# Varying a nanobody against ADP-ribosyl-(dinitrogen reductase) hydrolase

The surface this nanobody covered on ADP-ribosyl-(dinitrogen reductase) hydrolase, an enzyme from Pseudomonadota, was built from strands, helices and loops. It mixed lysines and arginines with a few acidic, aromatic and aliphatic side chains.

Target sequence: MRMFLSPATRQKLARTDHNVTEQEIIQCFANRDRVFLTDTRPEHQTPVPTQWFVSETDYGRKLKVVFICDPASKIVDIKSAYPAAPEVERIYTKYASLLT

Starting nanobody: EVQLVESGGRLVRTGGSLRLSCAASGYTDSIYVDGWFRQAPGKEREVVAAINNKGGSTWYADSVKGRFTISRDNAKNTVYLQMNSLKPEDTAVYYCARSYLDSPDDLDDDDFDYWGQGTQVTVSS

Folding the sequences together gives this model.
């Protein structure tokens, strides 16, 4: 997996209400046990579908991660990451099937 | 589960006013930000205004400052967008959204967790 964080994303992740490191995002991808979710609503225009998931860092910090994956380059462009509220974790668990 | 329902979108003339409502169902004691977004045909969705539930701090896009006011009624769990001096450029589907973050500043649609279905606003000349 090749991961990209733009300067804008790096600045966003440094906000006190995000406070997420690149390493924590890598851990969340590695620790993921459910499928990604996408926004497929017709009223939302995106050139490449935005995907998201909830996972844990190696030390149990639960994060929502939002990204776009370019199907040609396979680069994962991180758009946001922040602590997953309990309500967000419940929604993810409800709609995202377990892997395997 | 939080659900957001917008209402109040309609056809108005240039220079007119309109108030949008966003009713939220479900209780939470989490800190959160509610925002109004809009999407015109063929355009990307853009944030218009945002407000947090703690302290009531607000943020506005430059294109709407001085014309639009976001507010909330905590007793009704409802967020409003008062739109004055409407222009044809304000024509869009308006969405309310909720983010479980604590600052309304400089957020975009990738930072929001829940979305309403949208309400159409059309401003005619």
């Amino acid at each position: 997996m090749r991961m990209f964080l733009s300067p804008a994303t790096r600045q966003k992740l440094a906000r006190t209400d995000h406070n997420v490191t690149e390493q924590e995002i890598i851990q969340c991808f590695a620790n993921r046990d459910r499928v990604f979710l996408t926004d497929t609503r017709p009223e939302h225009q995106t050139p490449v579908p935005t995907q998201w998931f909830v996972s844990e860092t190696d030390y149990g910090r639960k994060l929502k991660v939002v990204f776009i994956c370019d199907p040609a380059s396979k680069i994962v462009d991180i758009k946001s990451a922040y602590p997953a509220a309990p309500e967000v974790e419940r929604i993810y668990t409800k709609y995202a099937s377990l892997l395997t | 589960e939080v659900q957001l329902v917008e209402s109040g979108g309609r056809l108005v003339r240039t220079g007119g006013s309109l108030r949008l409502s966003c009713a939220a169902s479900g209780y939470t004691d989490s800190i959160y930000v509610d925002g109004w977004f809009r999407q015109a045909p063929g355009k990307e969705r853009e944030v218009v205004a945002a407000i947090n539930n703690k302290g009531g701090s607000t943020w506005y896009a430059d294109s709407v400052k001085g014309r639009f006011t976001i507010s909330r009624d905590n007793a009704k769990n409802t967020v409003y967008l008062q739109m004055n001096s409407l222009k044809p450029e304000d024509t869009a589907v308006y969405y309310c959204a909720r983010s479980y973050l604590d600052s309304p500043d400089d957020l975009d649609d990738d930072d929001f967790d829940y979305w309403g279905q949208g309400t159409q606003v059309t401003v005619s000349s």

Every structure and binding effect described here was computed, and none was measured. Residues are numbered sequentially along each chain rather than by an antibody scheme.

Most starting contacts came from the nanobody's third binding loop, CDR3, with others from CDR1 and the framework. Each round made replacements in the working design, the best variant so far, and kept them only if predicted binding improved.

## Round 1: D105N and D110R

Replacing two CDR3 aspartates, D105N and D110R, reduced predicted binding. D105 had formed a backbone hydrogen bond with target R15, while D110 lay against target V66 and K79. The variant could not be placed reliably. Arginine beside K79 may have been repelled, although neither replacement was tested alone.

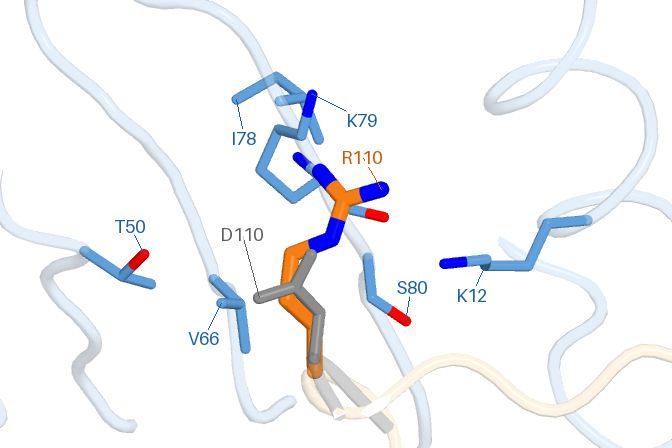
D110R overlaid on the earlier pose near target V66 and K79, with the old side chain gray, the new one orange and target residues blue. Here and below, any dashes link polar atoms that lie close in one sampled model; the text follows the consensus of the predictions, so the two can differ.

## Round 2: D102A and S103A

The CDR3 pair D102A and S103A brought a large predicted loss. D102 and S103 had made backbone hydrogen bonds to target D17 and R15, respectively, and no dependable arrangement emerged afterward. Alanine retains those backbone groups, so the lost side chains may have helped shape the loop.

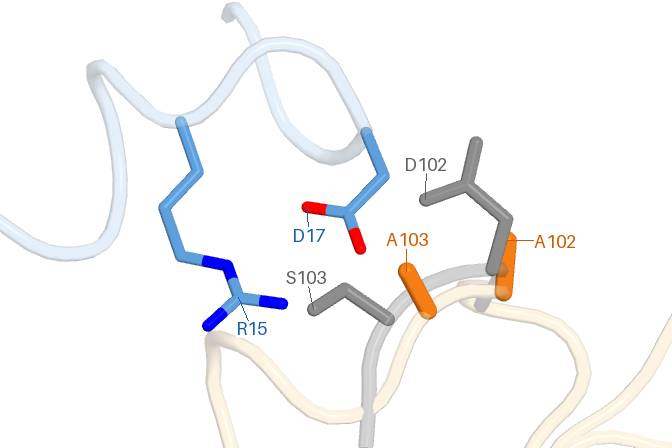
D102A and S103A superimposed on the earlier pose, with target R15 and D17.

## Round 3: L101K

With L101K in CDR3, predicted affinity was lower. Leucine had rested against target D17, H18 and Y82, whereas the lysine variant had no clear position. Lysine could in principle pair with D17, but this spot seemed to prefer a branched, nonpolar side chain.

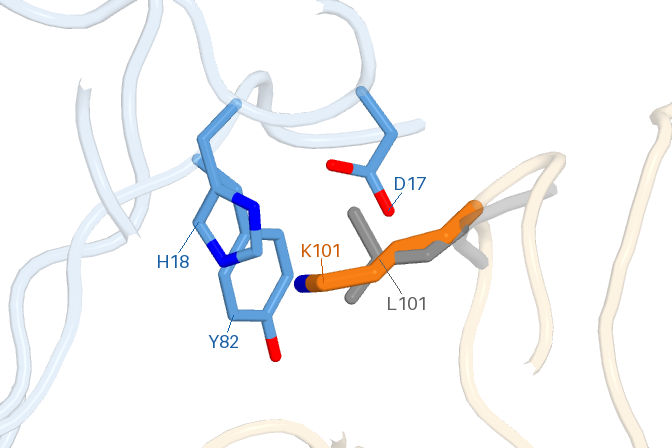
L101K beside target D17, H18 and Y82.

## Round 4: D111Q

D111Q weakened the modelled interaction. This CDR3 aspartate had formed a salt bridge with target K12, a hydrogen bond with S80 and a backbone hydrogen bond with Y82. Glutamine left the complex uncertain, plausibly because it can form hydrogen bonds but has no charge to offer K12.

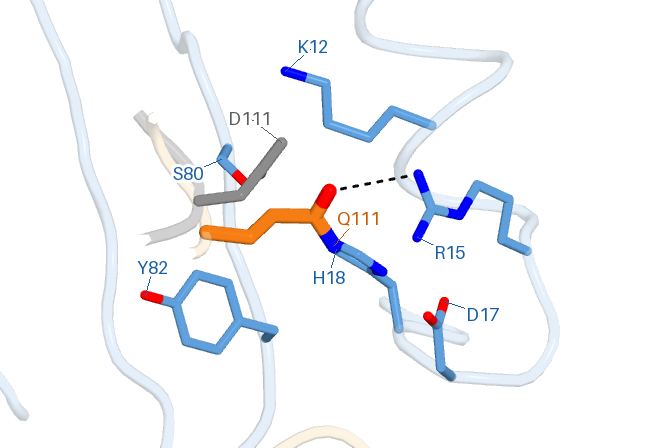
D111Q among target residues including K12, S80 and Y82.

## Round 5: F112Y and D113I

Predicted binding fell when F112Y and D113I were combined in CDR3. F112 had only grazed target K64 and Y82, but D113 had a salt bridge to K64, a hydrogen bond to Y82 and contact with V88. The new contacts could not be trusted. Isoleucine can make neither polar interaction, so it was the likelier cause.

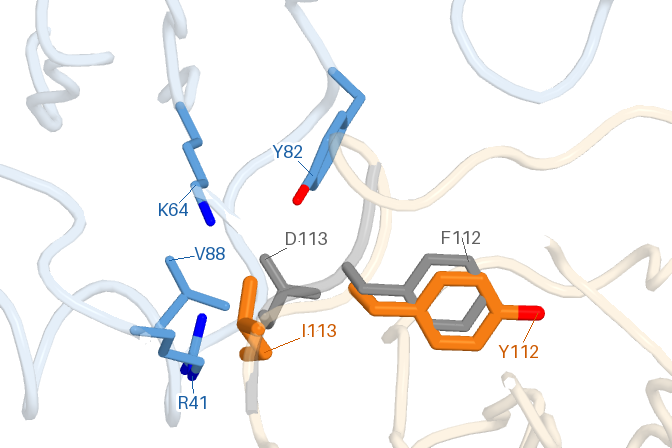
F112Y and D113I near target R41, K64, Y82 and V88.

## Round 6: L101V and D105T

L101V with D105T gave much lower predicted affinity. The variant had no well-defined placement. The shorter valine may have fallen short of target D17, H18 and Y82, or threonine may have disturbed the backbone bond from position 105 to target R15.

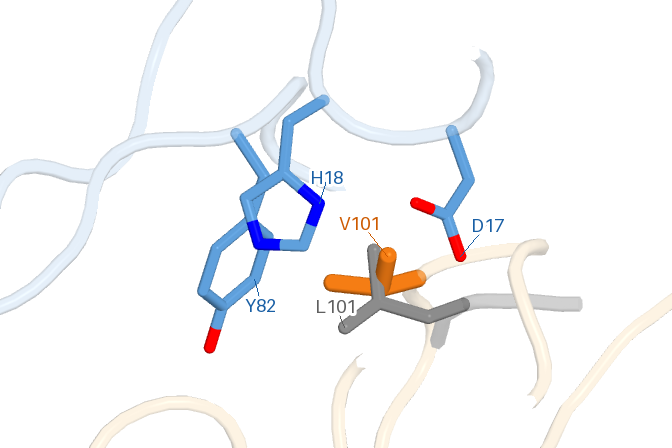
L101V laid onto the earlier pose beside target D17, H18 and Y82.

## Round 7: D102L

On its own, D102L greatly reduced predicted binding. Besides its backbone bond, D102 had held a negative charge close to target D17, an apparently unfavorable pairing. Yet leucine left no credible binding geometry, suggesting that aspartate had a role the contacts did not reveal.

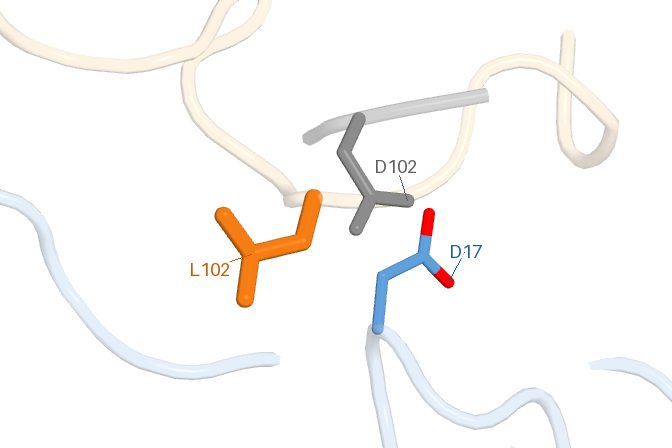
D102L overlaid on the earlier pose next to target D17.

## Round 8: D102R and D111W

A predicted loss followed D102R and D111W. Arginine offered a charge complementary to target D17, but tryptophan put a bulky, neutral ring where D111 had engaged target K12 and S80. With the complex unresolved, their effects could not be separated.

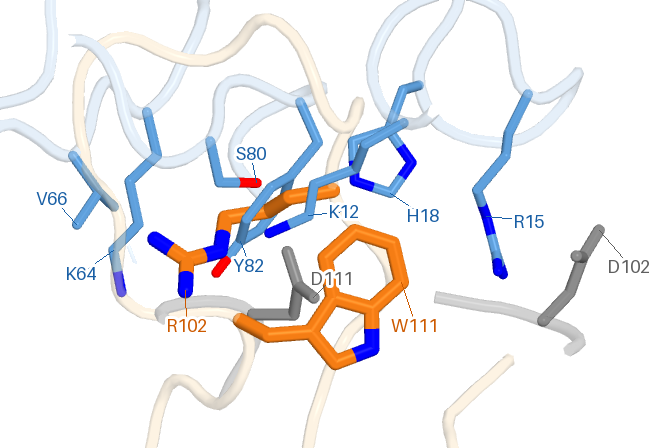
D102R and D111W on the earlier pose, with target residues including K12, H18, S80 and Y82.

## Round 9: D108W and D111Q

The modelled interaction got weaker with D108W and D111Q. Both CDR3 aspartates had formed salt bridges with target K12, so the pair removed that lysine's acidic partners, and no reliable placement remained. D111Q had already been costly alone, leaving the tryptophan's share unclear.

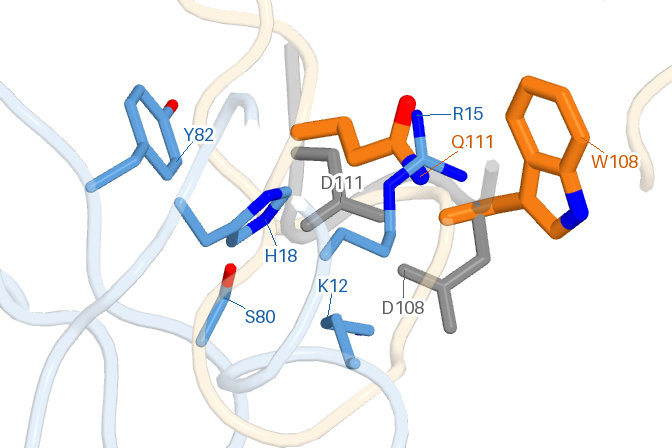
D108W and D111Q superimposed on the earlier pose near target K12, R15, S80 and Y82.

## Round 10: D109E and F112Y

D109E and F112Y in CDR3 produced a large predicted gain, and both entered the working design. D109 had lacked a steady partner, whereas E109 lay against target R41 with a salt bridge and a backbone hydrogen bond. Y112, like phenylalanine before it, only brushed target K64 and Y82.

Binder D110 also gained a salt bridge to R41, while framework residues R45 and Y95 shifted from target H44 and E43 to P42. Better engagement of R41 was a plausible explanation, although this round could not divide the credit.

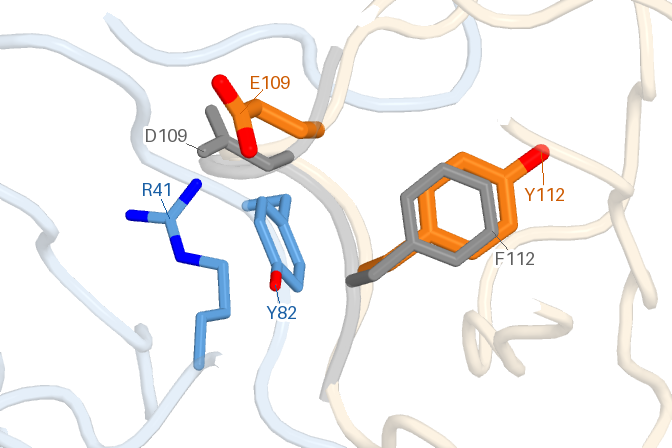
D109E and F112Y with target R41 and Y82.

## Round 11: D113E

D113E sharply lowered predicted affinity relative to the new working design. Glutamate kept the salt bridge to target K64, the hydrogen bond to Y82 and the contact with V88, but no longer sat snugly against Y82. Elsewhere, binder E1, S30 and D111 lost contacts with target I91, E87 and H18, respectively, despite some new contacts at binder positions 110 and 111. The extra methylene may have nudged the wider interface out of register.

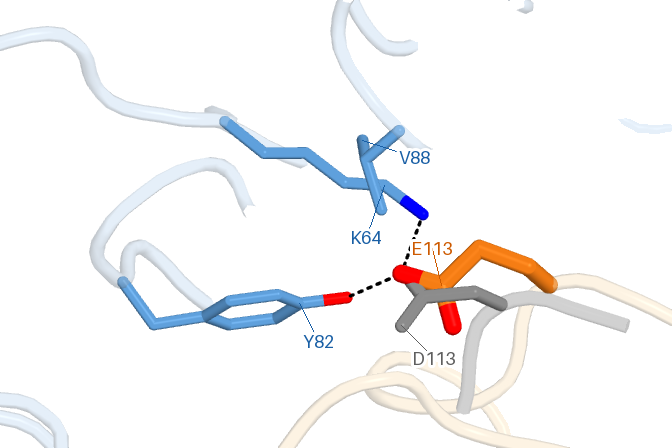
D113E beside target K64, Y82 and V88.

## Round 12: S103K and D110G

Together, S103K and D110G made the modelled interaction much weaker. S103 had only skimmed target R15 and D17, while D110 paired with target R41 and touched K79. No convincing complex followed. Glycine removed the acidic side chain and may have loosened the loop, and lysine may have been unwelcome near R15.

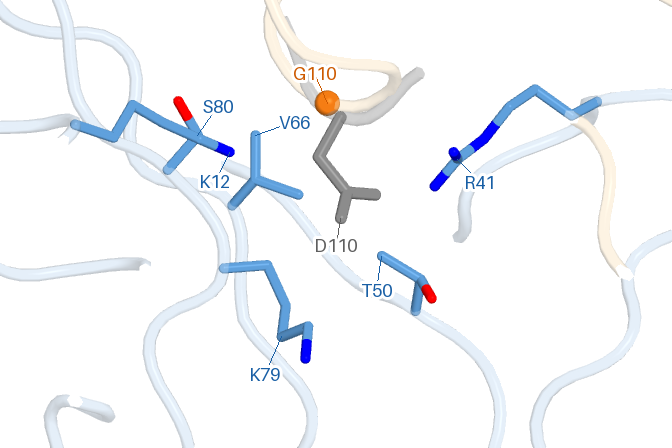
D110G laid onto the earlier pose, with target residues including R41, V66 and K79.

## Round 13: D113N

Predicted binding dropped steeply with D113N. Asparagine is about the size of aspartate but cannot form its salt bridge to target K64, and the nanobody's placement became uncertain. Alongside D113E, this suggested that both charge and length mattered here.

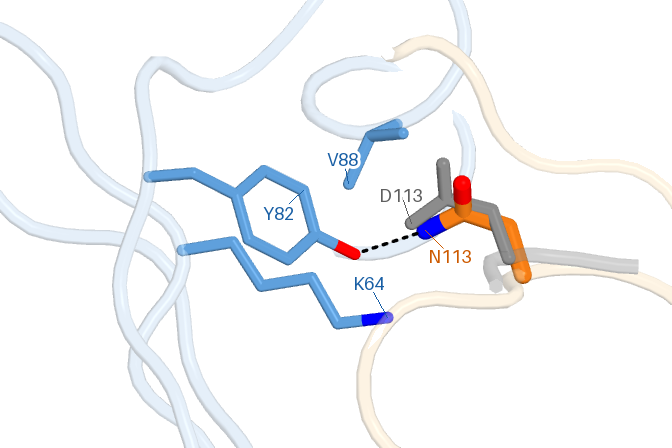
D113N with target K64, Y82 and V88.

## Round 14: D102N

D102N caused a large predicted loss. It removed the like charge near target D17 with little change in shape, yet gave no trustworthy arrangement. As with leucine, the contacts did not explain the preference for aspartate.

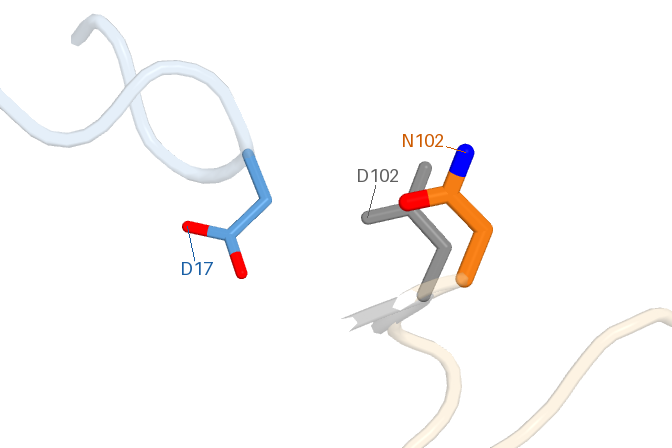
D102N overlaid on the earlier pose beside target D17.

## Round 15: S103A and E109D

Predicted affinity was lower after S103A and E109D. A103 made backbone hydrogen bonds to target R15 and D17, and D109 kept the same kinds of contact with target R41 that glutamate had made. Binder L107 and D110 also gained contacts, so the interface offered no clear reason for the loss.

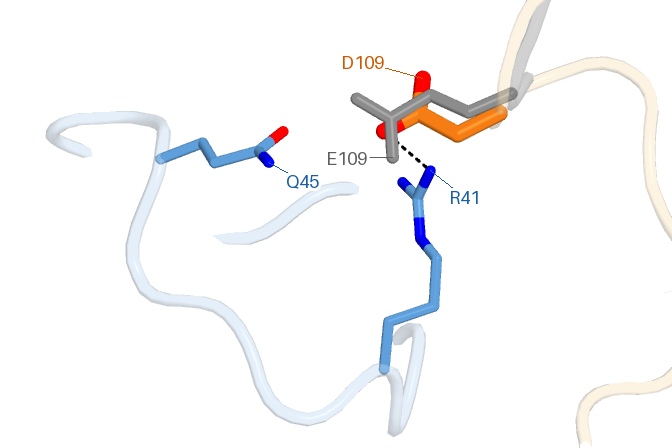
E109D near target R41 and Q45.

## Round 16: T28N and E109Y

Pairing T28N in CDR1 with E109Y greatly reduced predicted binding. N28 lost threonine's hydrogen bond to target E87. Y109 exchanged the interactions with target R41 for a hydrogen bond to D39, and binder D110 lost its R41 salt bridge too. Either replacement could have contributed.

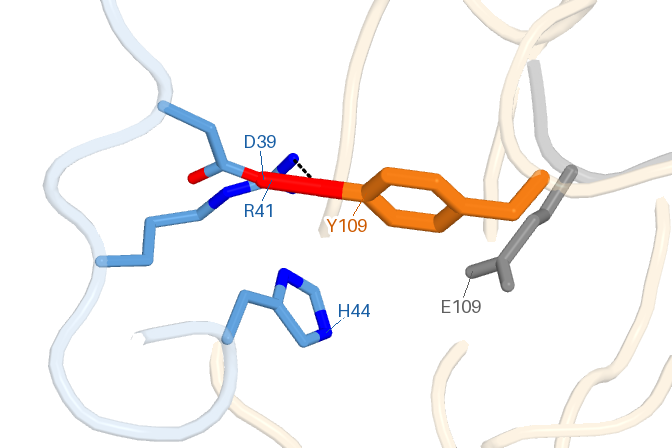
E109Y with target D39, R41 and H44.

## Round 17: E109D

E109D alone weakened the modelled interaction. This time D109 left target R41 to touch and hydrogen-bond with H44, and the salt bridge from binder D110 to R41 disappeared. Because Y112 stayed in place, this isolated a predicted benefit of glutamate. Its longer reach may have made R41 easier to engage, although aspartate had managed that in round 15.

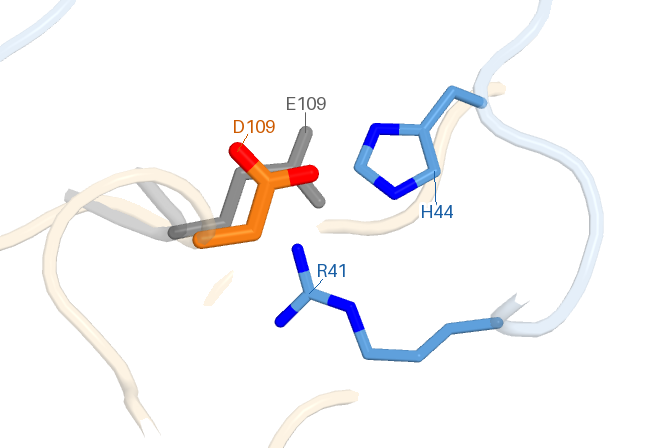
E109D beside target R41 and H44.

## Round 18: D110Y

D110Y improved predicted binding and joined the working design. Tyrosine gave up the salt bridge to target R41 but lay across T50, V66 and K79, and binder Y100 regained contact with target V88. Covering this part of the strands with a broad ring apparently outweighed the lost charge pair, a looser fit of E109 against R41 and the lost framework contacts with target P42.

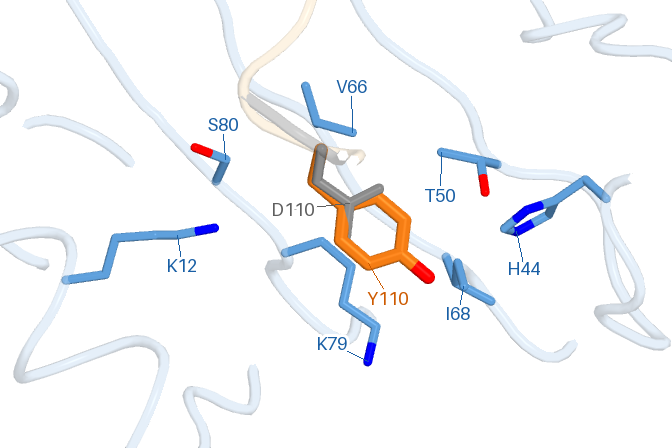
D110Y among target residues including T50, V66, I68 and K79.

## Round 19: Y110L

With Y110L, predicted affinity was much lower. Leucine still touched target K79 but lost T50 and V66, while binder E1 and D111 lost hydrogen bonds to target Y95 and H18, respectively. New contacts at binder L101 and S103 did not compensate. Hydrophobicity seemed insufficient without the ring's reach and flat face.

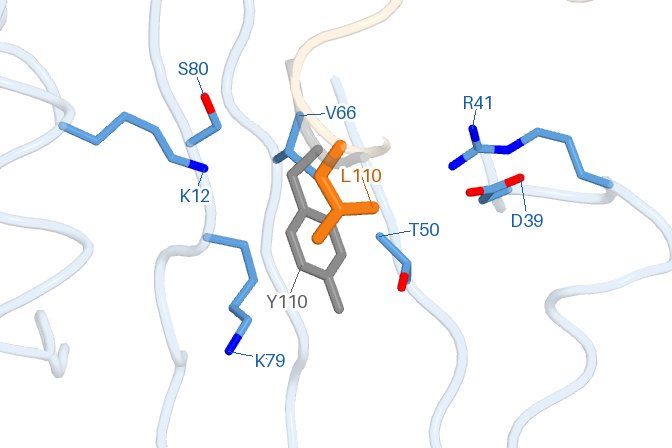
Y110L near target residues including T50, V66 and K79.

## The resulting design

The best design came from round 18 and carried D109E, D110Y and F112Y. Its predicted binding was greatly improved over the start, and its interface was modelled with confidence.

Final nanobody: EVQLVESGGRLVRTGGSLRLSCAASGYTDSIYVDGWFRQAPGKEREVVAAINNKGGSTWYADSVKGRFTISRDNAKNTVYLQMNSLKPEDTAVYYCARSYLDSPDDLDEYDYDYWGQGTQVTVSS

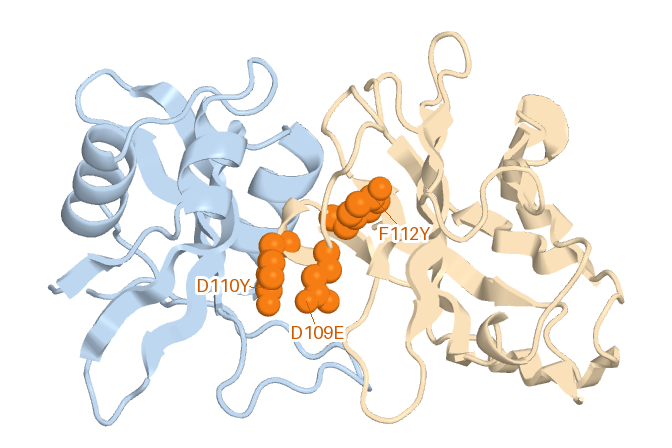
The whole final complex, with the target pale blue, the binder pale orange and the D109E, D110Y and F112Y side chains as orange spheres.

## What this target wants from a binder

The predictions favored a CDR3 with well-placed acids: D108 and D111 facing target K12, and D113 facing target K64 and Y82. Around them, binder Y100 and Y114 covered the target's A85 to I91 stretch, and L101 supplied a nonpolar contact with target Y82. Glutamate was preferred at binder position 109, near target R41, and tyrosine at 110, across target T50, V66 and K79. Y112 was retained, but its own contribution was not established.

The predictions argued against neutralizing binder D111 or D113, lengthening D113, putting lysine at 101 or shrinking Y110 to leucine. They also favored keeping D102: despite its closeness to a like charge on the target, every variant that replaced it had lower predicted affinity.